# Mutating a nanobody against a Mucorineae cell morphogenesis protein

The target was the cell morphogenesis protein N-terminal domain-containing protein from Mucorineae.

Target sequence: MNFNNEHMNNQNIVTKNSTSSLAEHNSTSISSADYSLNVIFSQFENAADTKMSLILNLGVDSDIDLRKLLGRGVDESFDKVIYSLSSLAATQQSAVIDAVMRWRKAKVEPLDPSVIKRVRTFSDSAPLSRTRQIHSVLKERQSLASVFILCRALIEIIKKLVPGSLPDDLGENLEEIVFNQLKKADPEAIKRSKNRTASMDLFAELIGELFILLML

Starting nanobody, numbered sequentially along the chain: QVQLVESGGGLVQPGGSLRLSCAASGISIRYYEAGWYRQAPGKQRELVARSISEDDTTYADSVKGRFTISRDNDKSTVYLQMNSLKPEDTAVYYCNIKDFFSDGSDEDGSWGQGTQVTVSS

The predicted pose of the binder on its target:
Amino acid sequence: MNFNNEHMNNQNIVTKNSTSSLAEHNSTSISSADYSLNVIFSQFENAADTKMSLILNLGVDSDIDLRKLLGRGVDESFDKVIYSLSSLAATQQSAVIDAVMRWRKAKVEPLDPSVIKRVRTFSDSAPLSRTRQIHSVLKERQSLASVFILCRALIEIIKKLVPGSLPDDLGENLEEIVFNQLKKADPEAIKRSKNRTASMDLFAELIGELFILLML
Amino acid sequence: QVQLVESGGGLVQPGGSLRLSCAASGISIRYYEAGWYRQAPGKQRELVARSISEDDTTYADSVKGRFTISRDNDKSTVYLQMNSLKPEDTAVYYCNIKDFFSDGSDEDGSWGQGTQVTVSS
Repeated sequence: MNFNNEHMNNQNIVTKNSTSSLAEHNSTSISSADYSLNVIFSQFENAADTKMSLILNLGVDSDIDLRKLLGRGVDESFDKVIYSLSSLAATQQSAVIDAVMRWRKAKVEPLDPSVIKRVRTFSDSAPLSRTRQIHSVLKERQSLASVFILCRALIEIIKKLVPGSLPDDLGENLEEIVFNQLKKADPEAIKRSKNRTASMDLFAELIGELFILLML
Repeated sequence: QVQLVESGGGLVQPGGSLRLSCAASGISIRYYEAGWYRQAPGKQRELVARSISEDDTTYADSVKGRFTISRDNDKSTVYLQMNSLKPEDTAVYYCNIKDFFSDGSDEDGSWGQGTQVTVSS
């Protein structure tokens, strides 16, 4: 699994988190809170990248089911990693949210190296239409899987946020961003895709948690 | 709805400087990726600079060391400081804002109307 090895080595993600890791290596005055965030977020990154690598390296024609691969209760060690990250939310809410956002953005811009490698391999030996199909499938997997993981993390983080301590613009921004995902959804595309349906269910759960937080 | 307004373009001599601004209305830009793109006549739009966060920026090779992207979260504004301008920097410059659910496609996020930069003697 090419994706696993590259992301298990943390080449791209370590670069995105180099500031946090370098601060840990280059400073003896790092606060206990900063150290805990760096360690726990690194554990999340490693676990999440392992899941992404697994999913992106499944056969192109496989009928993947993100609920069965990434759902709550499926992998206890993954659940514990998400829970550990969320435990920091009450005291470091902006930093934790910023960290998972940066993780997700790194998964889709630029395109994962393992996806590029597989597309190049197929384009050398396959018709152009099949090459485009493979690229589309792998790009969609990358998008939907990373959104699934992001939503799982955000839901647990938001459950731990302290009502009234969240800056108003942060809460309103998160709510607007999530609502826009629900508003732009195509009902027919959702009906044809169990994985898009799974994303909608997560967005609905996330809105529910945000509503509780912002109304208190 | 995010709306973006670019400003600060104009005519400048080679070696000169300009500062572009992109004001985002109705939101804080903290939880958005911000980017500057440019399109010269007859060419495709290309990335110039990207800011994922205050400390995570990337640049096209052609502008490294000359251009600096920055942001002011309090004003919900993204900037592009352009120094040592060259005639080949002549283009319409566009601001782009993407949230953390974005797939990174050019169709994702919000785009400004563009501001013209012309570098000519």

All structures and binding effects here are model predictions, and experiments might show otherwise.

## A34V

For the A34V variant, predicted affinity stayed level with that of the starting nanobody, which remained the parent sequence. Neither alanine nor the larger valine made a lasting target contact from this CDR1 position.

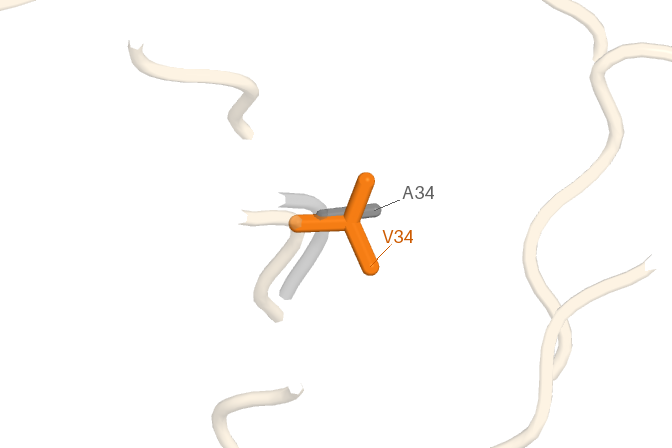
A34V, with the old side chain gray and the new one orange; target residues, otherwise blue, are too distant to appear. These views use one predicted model apiece and draw its polar contacts as dashes; the description keeps to bonds found in a majority of the models.

## D99G

The D99G variant looked like a far worse binder than the parent sequence in the predictions. Asp99 in CDR3 had rested against target Ile177, and the variant could not be placed reliably. Glycine removes the side chain and frees the backbone, either of which may have unsettled the loop.

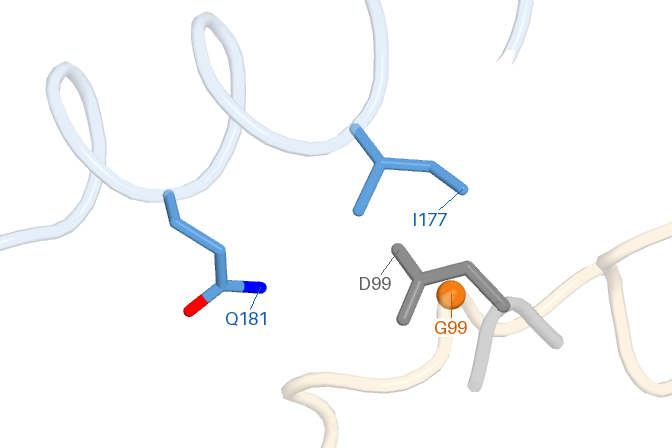
D99G beside target Ile177 and Gln181.

## S102A

For the binder carrying S102A, modelled association was on par with the parent sequence. The binder shifted, but CDR3 residue 102 kept its backbone hydrogen bond to target Arg104, suggesting that the serine hydroxyl was dispensable.

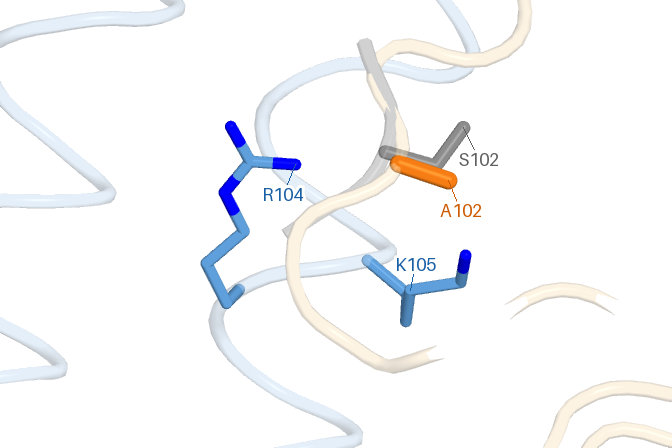
S102A beside target Arg104 and Lys105.

## Y31L+F100D

Y31L+F100D was predicted to render the binder less potent at binding. Tyr31 in CDR1 had touched target Met101 and Leu170, while Phe100 in CDR3 lay against target Met101, Lys105, Leu150, Leu174 and Ile177. No dependable binding mode emerged. Burying a carboxylate on this largely nonpolar surface was probably costly, although neither mutation was tested alone.

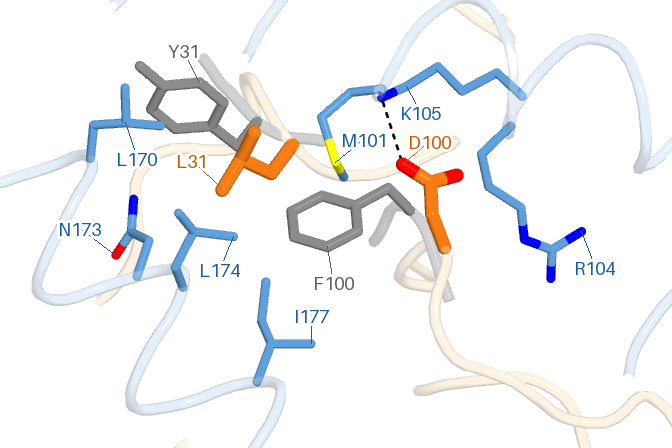
Y31L+F100D near target Met101, Lys105, Leu170, Leu174 and Ile177.

## Y31K+D99L

The Y31K+D99L change seemed to hurt predicted binding severely. It replaced the binder residues lying against target Met101, Leu170 and Ile177, and left the binder's placement uncertain. Leucine might in principle suit target Ile177, but its effect could not be separated from the lysine's.

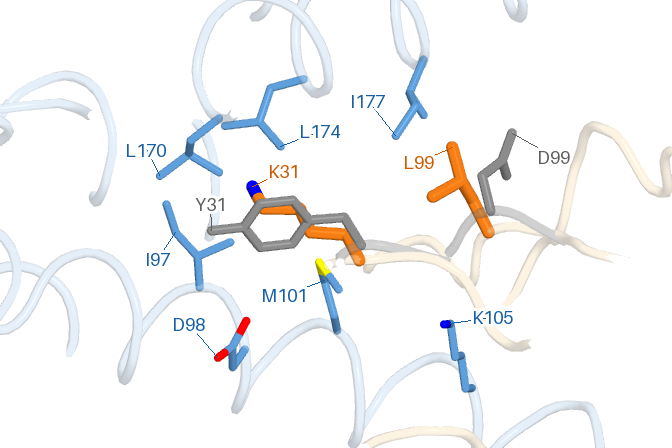
Y31K+D99L laid onto the parent pose, near target Met101, Leu170 and Ile177.

## Y31K

With Y31K alone, computed affinity fell sharply, again without a well-defined complex. This mutation was therefore enough to cause a large loss without D99L. A flexible, charged lysine was presumably a poor substitute for a ring covering target Met101 and Leu170.

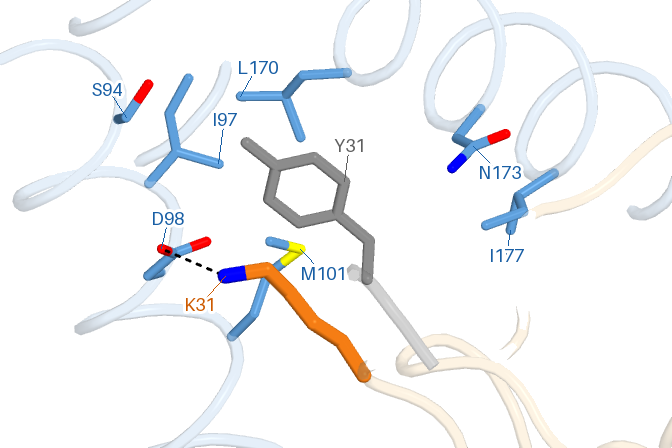
Y31K near target Ile97, Asp98, Met101 and Leu170.

## R30G+F100W

The R30G+F100W variant looked like neither a better nor a worse binder in the model, and was not kept. Gly30 in CDR1 lost the arginine's salt bridge to target Asp98. In a shifted pose, binder Trp100 contacted target Ile97, Met101 and Leu174 and made a backbone hydrogen bond to Arg104, while binder Ser28 gained a hydrogen bond to target Asp169. Gains and losses may have cancelled.

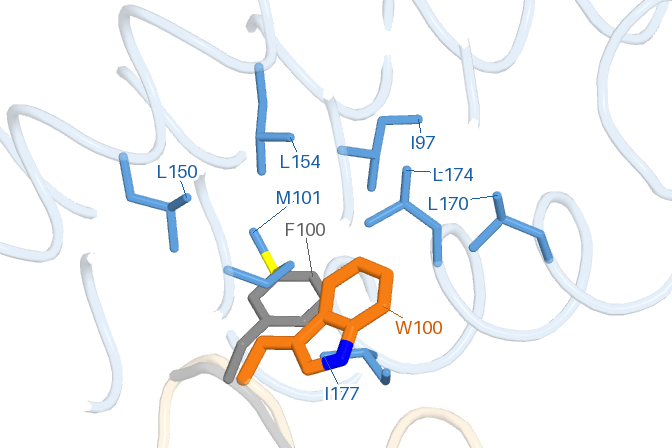
F100W among target Ile97, Met101, Leu150 and Leu174.

## Y31L+F101H

For the binder carrying Y31L+F101H, predicted association was strongly disfavored relative to the parent sequence. Phe101 in CDR3 had occupied a pocket formed by target Val147, Leu150, Cys151, Ile177, Val178, Gln181 and Phe203. The variant had no convincing pose. The more polar histidine probably suited this pocket poorly, though losing binder Tyr31 may also have contributed.

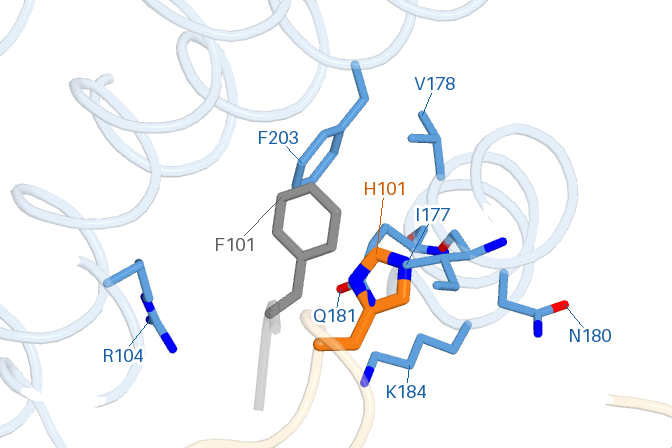
F101H laid onto the parent pose, near target Ile177, Val178, Gln181 and Phe203.

## D56L+D108Y

D56L+D108Y was predicted to weaken binding. Asp56 in CDR2 had no persistent target contact, whereas Asp108 in CDR3 had formed a salt bridge with target Lys184. Losing that charge pair is a plausible cause, but the mutations came together and the variant's geometry was uncertain.

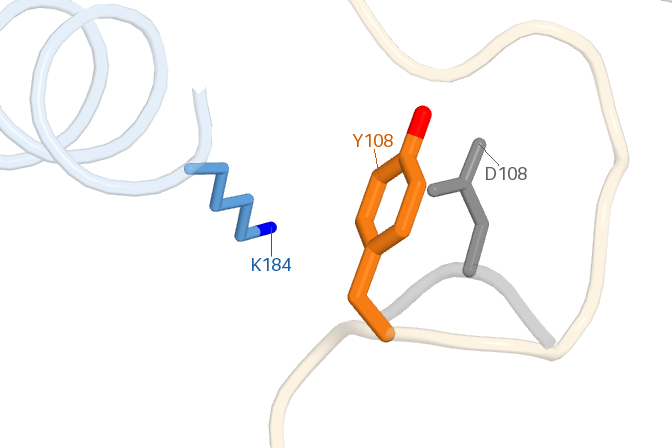
D108Y beside target Lys184.

## F101S

The F101S change seemed to do great harm to modelled binding, and no reliable pose remained. Serine is too small and polar to replace a phenyl ring among target Val147, Val178 and Phe203, so this single mutation pointed to binder Phe101 as a hydrophobic anchor.

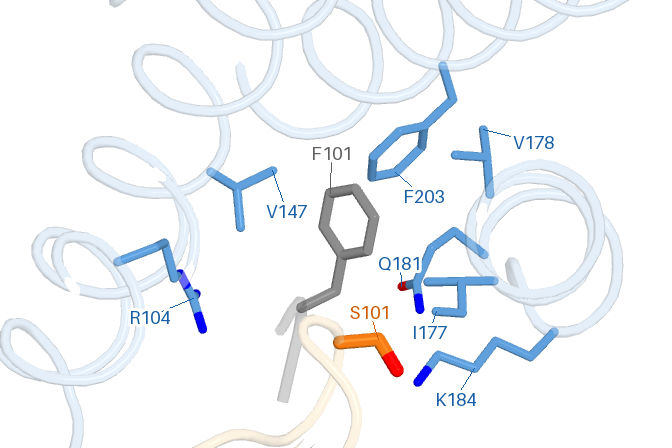
F101S laid onto the parent pose, near target Val147, Ile177, Val178 and Phe203.

## D56P

For the D56P variant, predicted affinity stayed level, and the starting sequence remained the parent. The pose moved, but neither residue engaged the target steadily. This tolerance hinted that D108Y had caused the earlier loss, although proline and leucine need not behave alike.

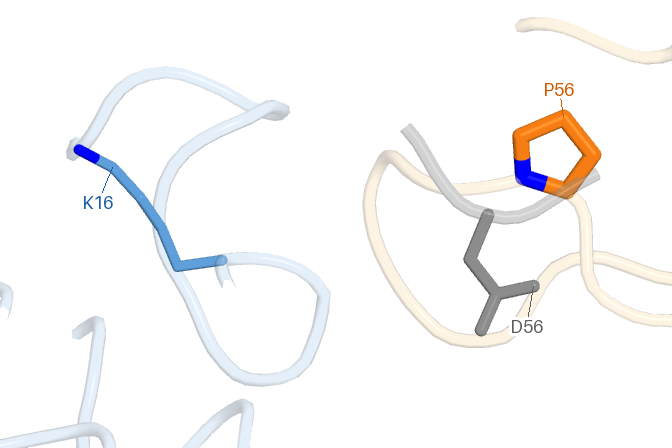
D56P with target Lys16.

## G104D

The G104D variant looked like a better binder in the predictions and became the parent sequence. Gly104 in CDR3 had only grazed target Val108 and Glu109. The new aspartate sat near the like-charged Glu109, which did not explain the gain. However, the pose shifted, and binder Tyr31 gained packing against target Asp98 and Leu174 and a hydrogen bond to Asp98. The benefit may thus have been indirect, perhaps through a less flexible loop.

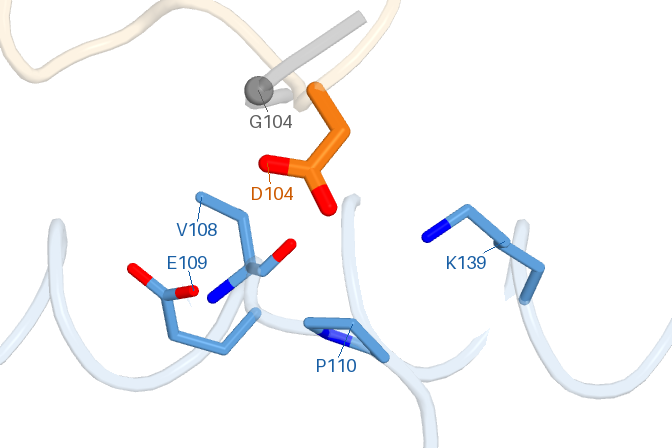
G104D near target Val108, Glu109, Pro110 and Lys139.

## Y32N+D108N

With Y32N+D108N, computed association was strongly disfavored relative to the new parent sequence. CDR1 residue 32 exchanged packing against target Ile177 for a hydrogen bond to Asn173, and binder residue 108 lost a now marginal contact with target Lys184. As the binder moved, its Arg30 switched from target Asp98 to Asp169, and its Tyr31 left target Ile97. The new polar contacts apparently could not replace the lost packing, though neither mutation was isolated.

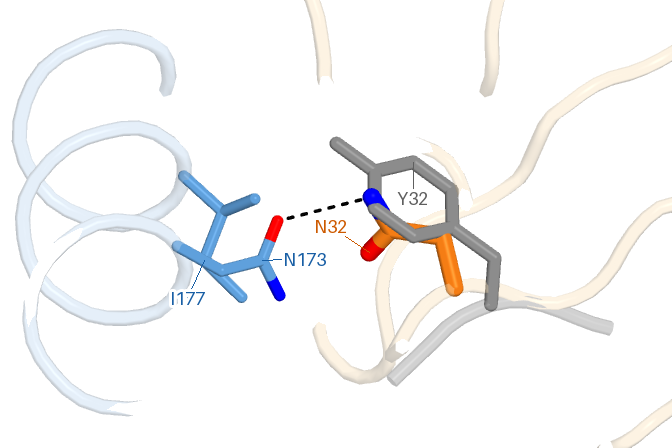
Y32N beside target Asn173 and Ile177.

## Y31F+F100Q

Y31F+F100Q was predicted to render the binder far less potent at binding. Binder Phe31 kept the hydrophobic contacts but lacked the hydrogen bond to target Asp98. Binder Gln100 still touched target Lys105 and made a backbone hydrogen bond to Arg104, but no longer covered Met101 and Arg102. The missing hydroxyl, the missing ring or both could have been responsible.

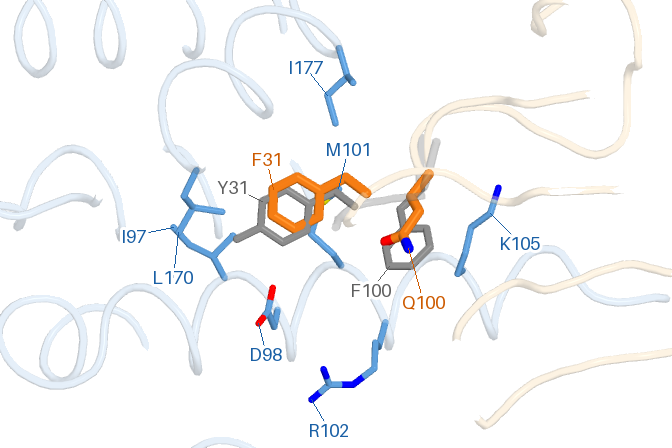
Y31F+F100Q near target Asp98, Met101, Arg102 and Lys105.

## R30L+D103S

The R30L+D103S change seemed to do nothing to predicted binding and was not kept. Binder Arg30 and Asp103 had formed salt bridges with target Asp98 and Arg104, respectively, whereas their replacements only brushed the target. In the shifted pose, binder Glu33 also lost target Lys105. New packing may have compensated, as binder Phe100 reached target Val108 and binder Phe101 reached target Leu174.

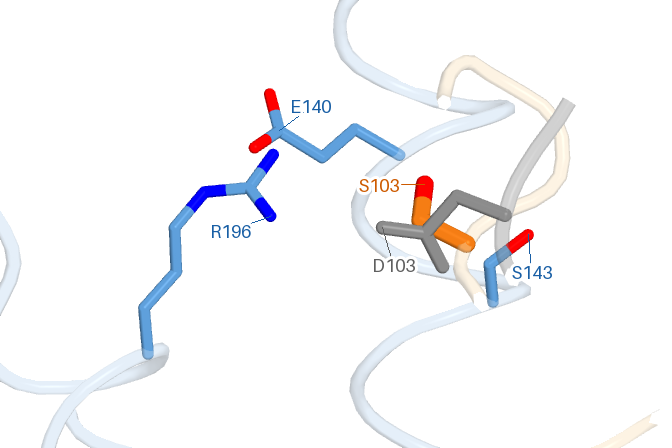
D103S near target Glu140, Ser143 and Arg196, with the parent laid onto the new pose.

## I29L+I52E

For the I29L+I52E variant, predicted affinity rose, and both mutations joined G104D in the parent sequence. CDR1 residue 29 made no stable target contact before or after. Glu52 in CDR2 preserved the packing against target Lys105 and added a salt bridge to it, suiting both the lysine's hydrocarbon stem and its charged tip. This may have outweighed repulsion between binder Glu52 and target Glu109, and between framework Asp74 and target Asp169, although I29L could also have contributed.

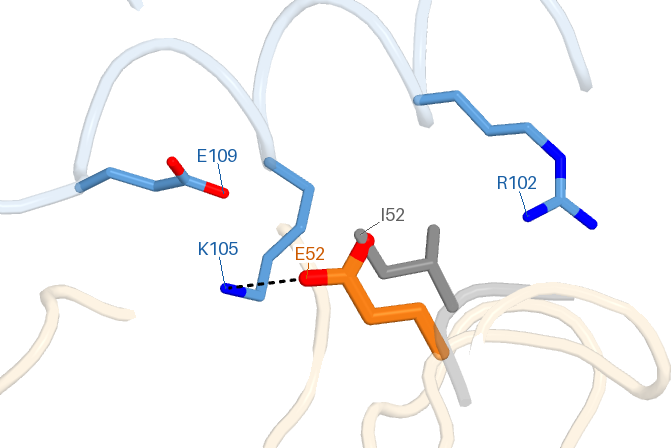
I52E near target Arg102, Lys105 and Glu109.

## E107D

In the model, the E107D variant looked no better or worse than the parent sequence and was not adopted. Neither acid at this CDR3 position held a target contact. Elsewhere, binder Phe100 gained a backbone hydrogen bond to target Arg104, and binder Asp104 a salt bridge with target Lys139, without evident benefit.

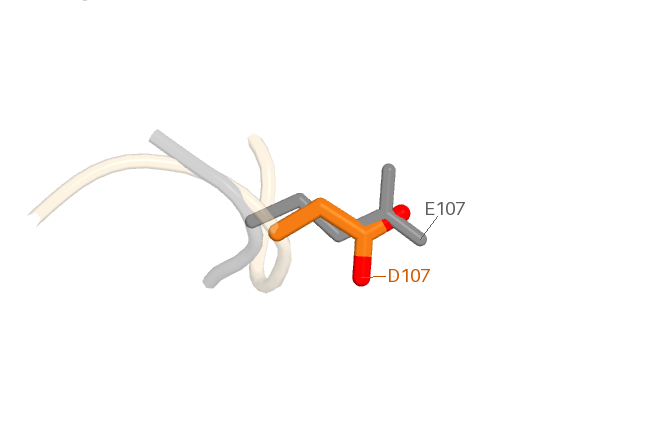
E107D, with no target residue near enough to be drawn.

## I29L+I52E+G104D and what the predictions favored

The best design carried I29L+I52E+G104D. It was predicted to bind far better than the starting nanobody, with moderate confidence in the modelled interface.

Final sequence: QVQLVESGGGLVQPGGSLRLSCAASGISLRYYEAGWYRQAPGKQRELVARSESEDDTTYADSVKGRFTISRDNDKSTVYLQMNSLKPEDTAVYYCNIKDFFSDDSDEDGSWGQGTQVTVSS

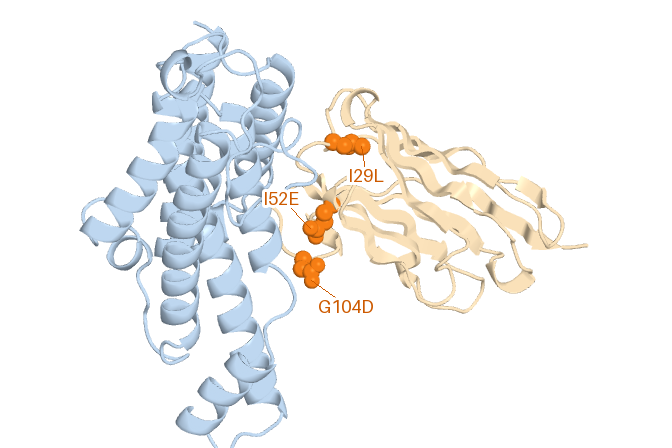
The final complex, with the target pale blue, the binder pale orange and the mutated side chains as orange spheres.

The predictions favored aromatic side chains against the target's hydrophobic helical surface. Binder Phe101 filled the pocket around target Val147, Leu150 and Phe203, and binder Tyr31 covered target Met101 and Leu170 while hydrogen bonding to Asp98. Binder Asp99, against target Ile177, was much preferred to glycine. Paired mutations gave less direct support for the binder's Tyr32, Asp108 and an aromatic ring at position 100.

Around this core, the predictions favored aspartate at binder position 104 and, together with Leu29, a glutamate at 52 facing target Lys105. The salt bridges from binder Arg30 and Asp103 appeared replaceable. The changes to avoid were glycine at binder position 99 and small, polar or charged replacements for the interface aromatics, even where they offered a new hydrogen bond.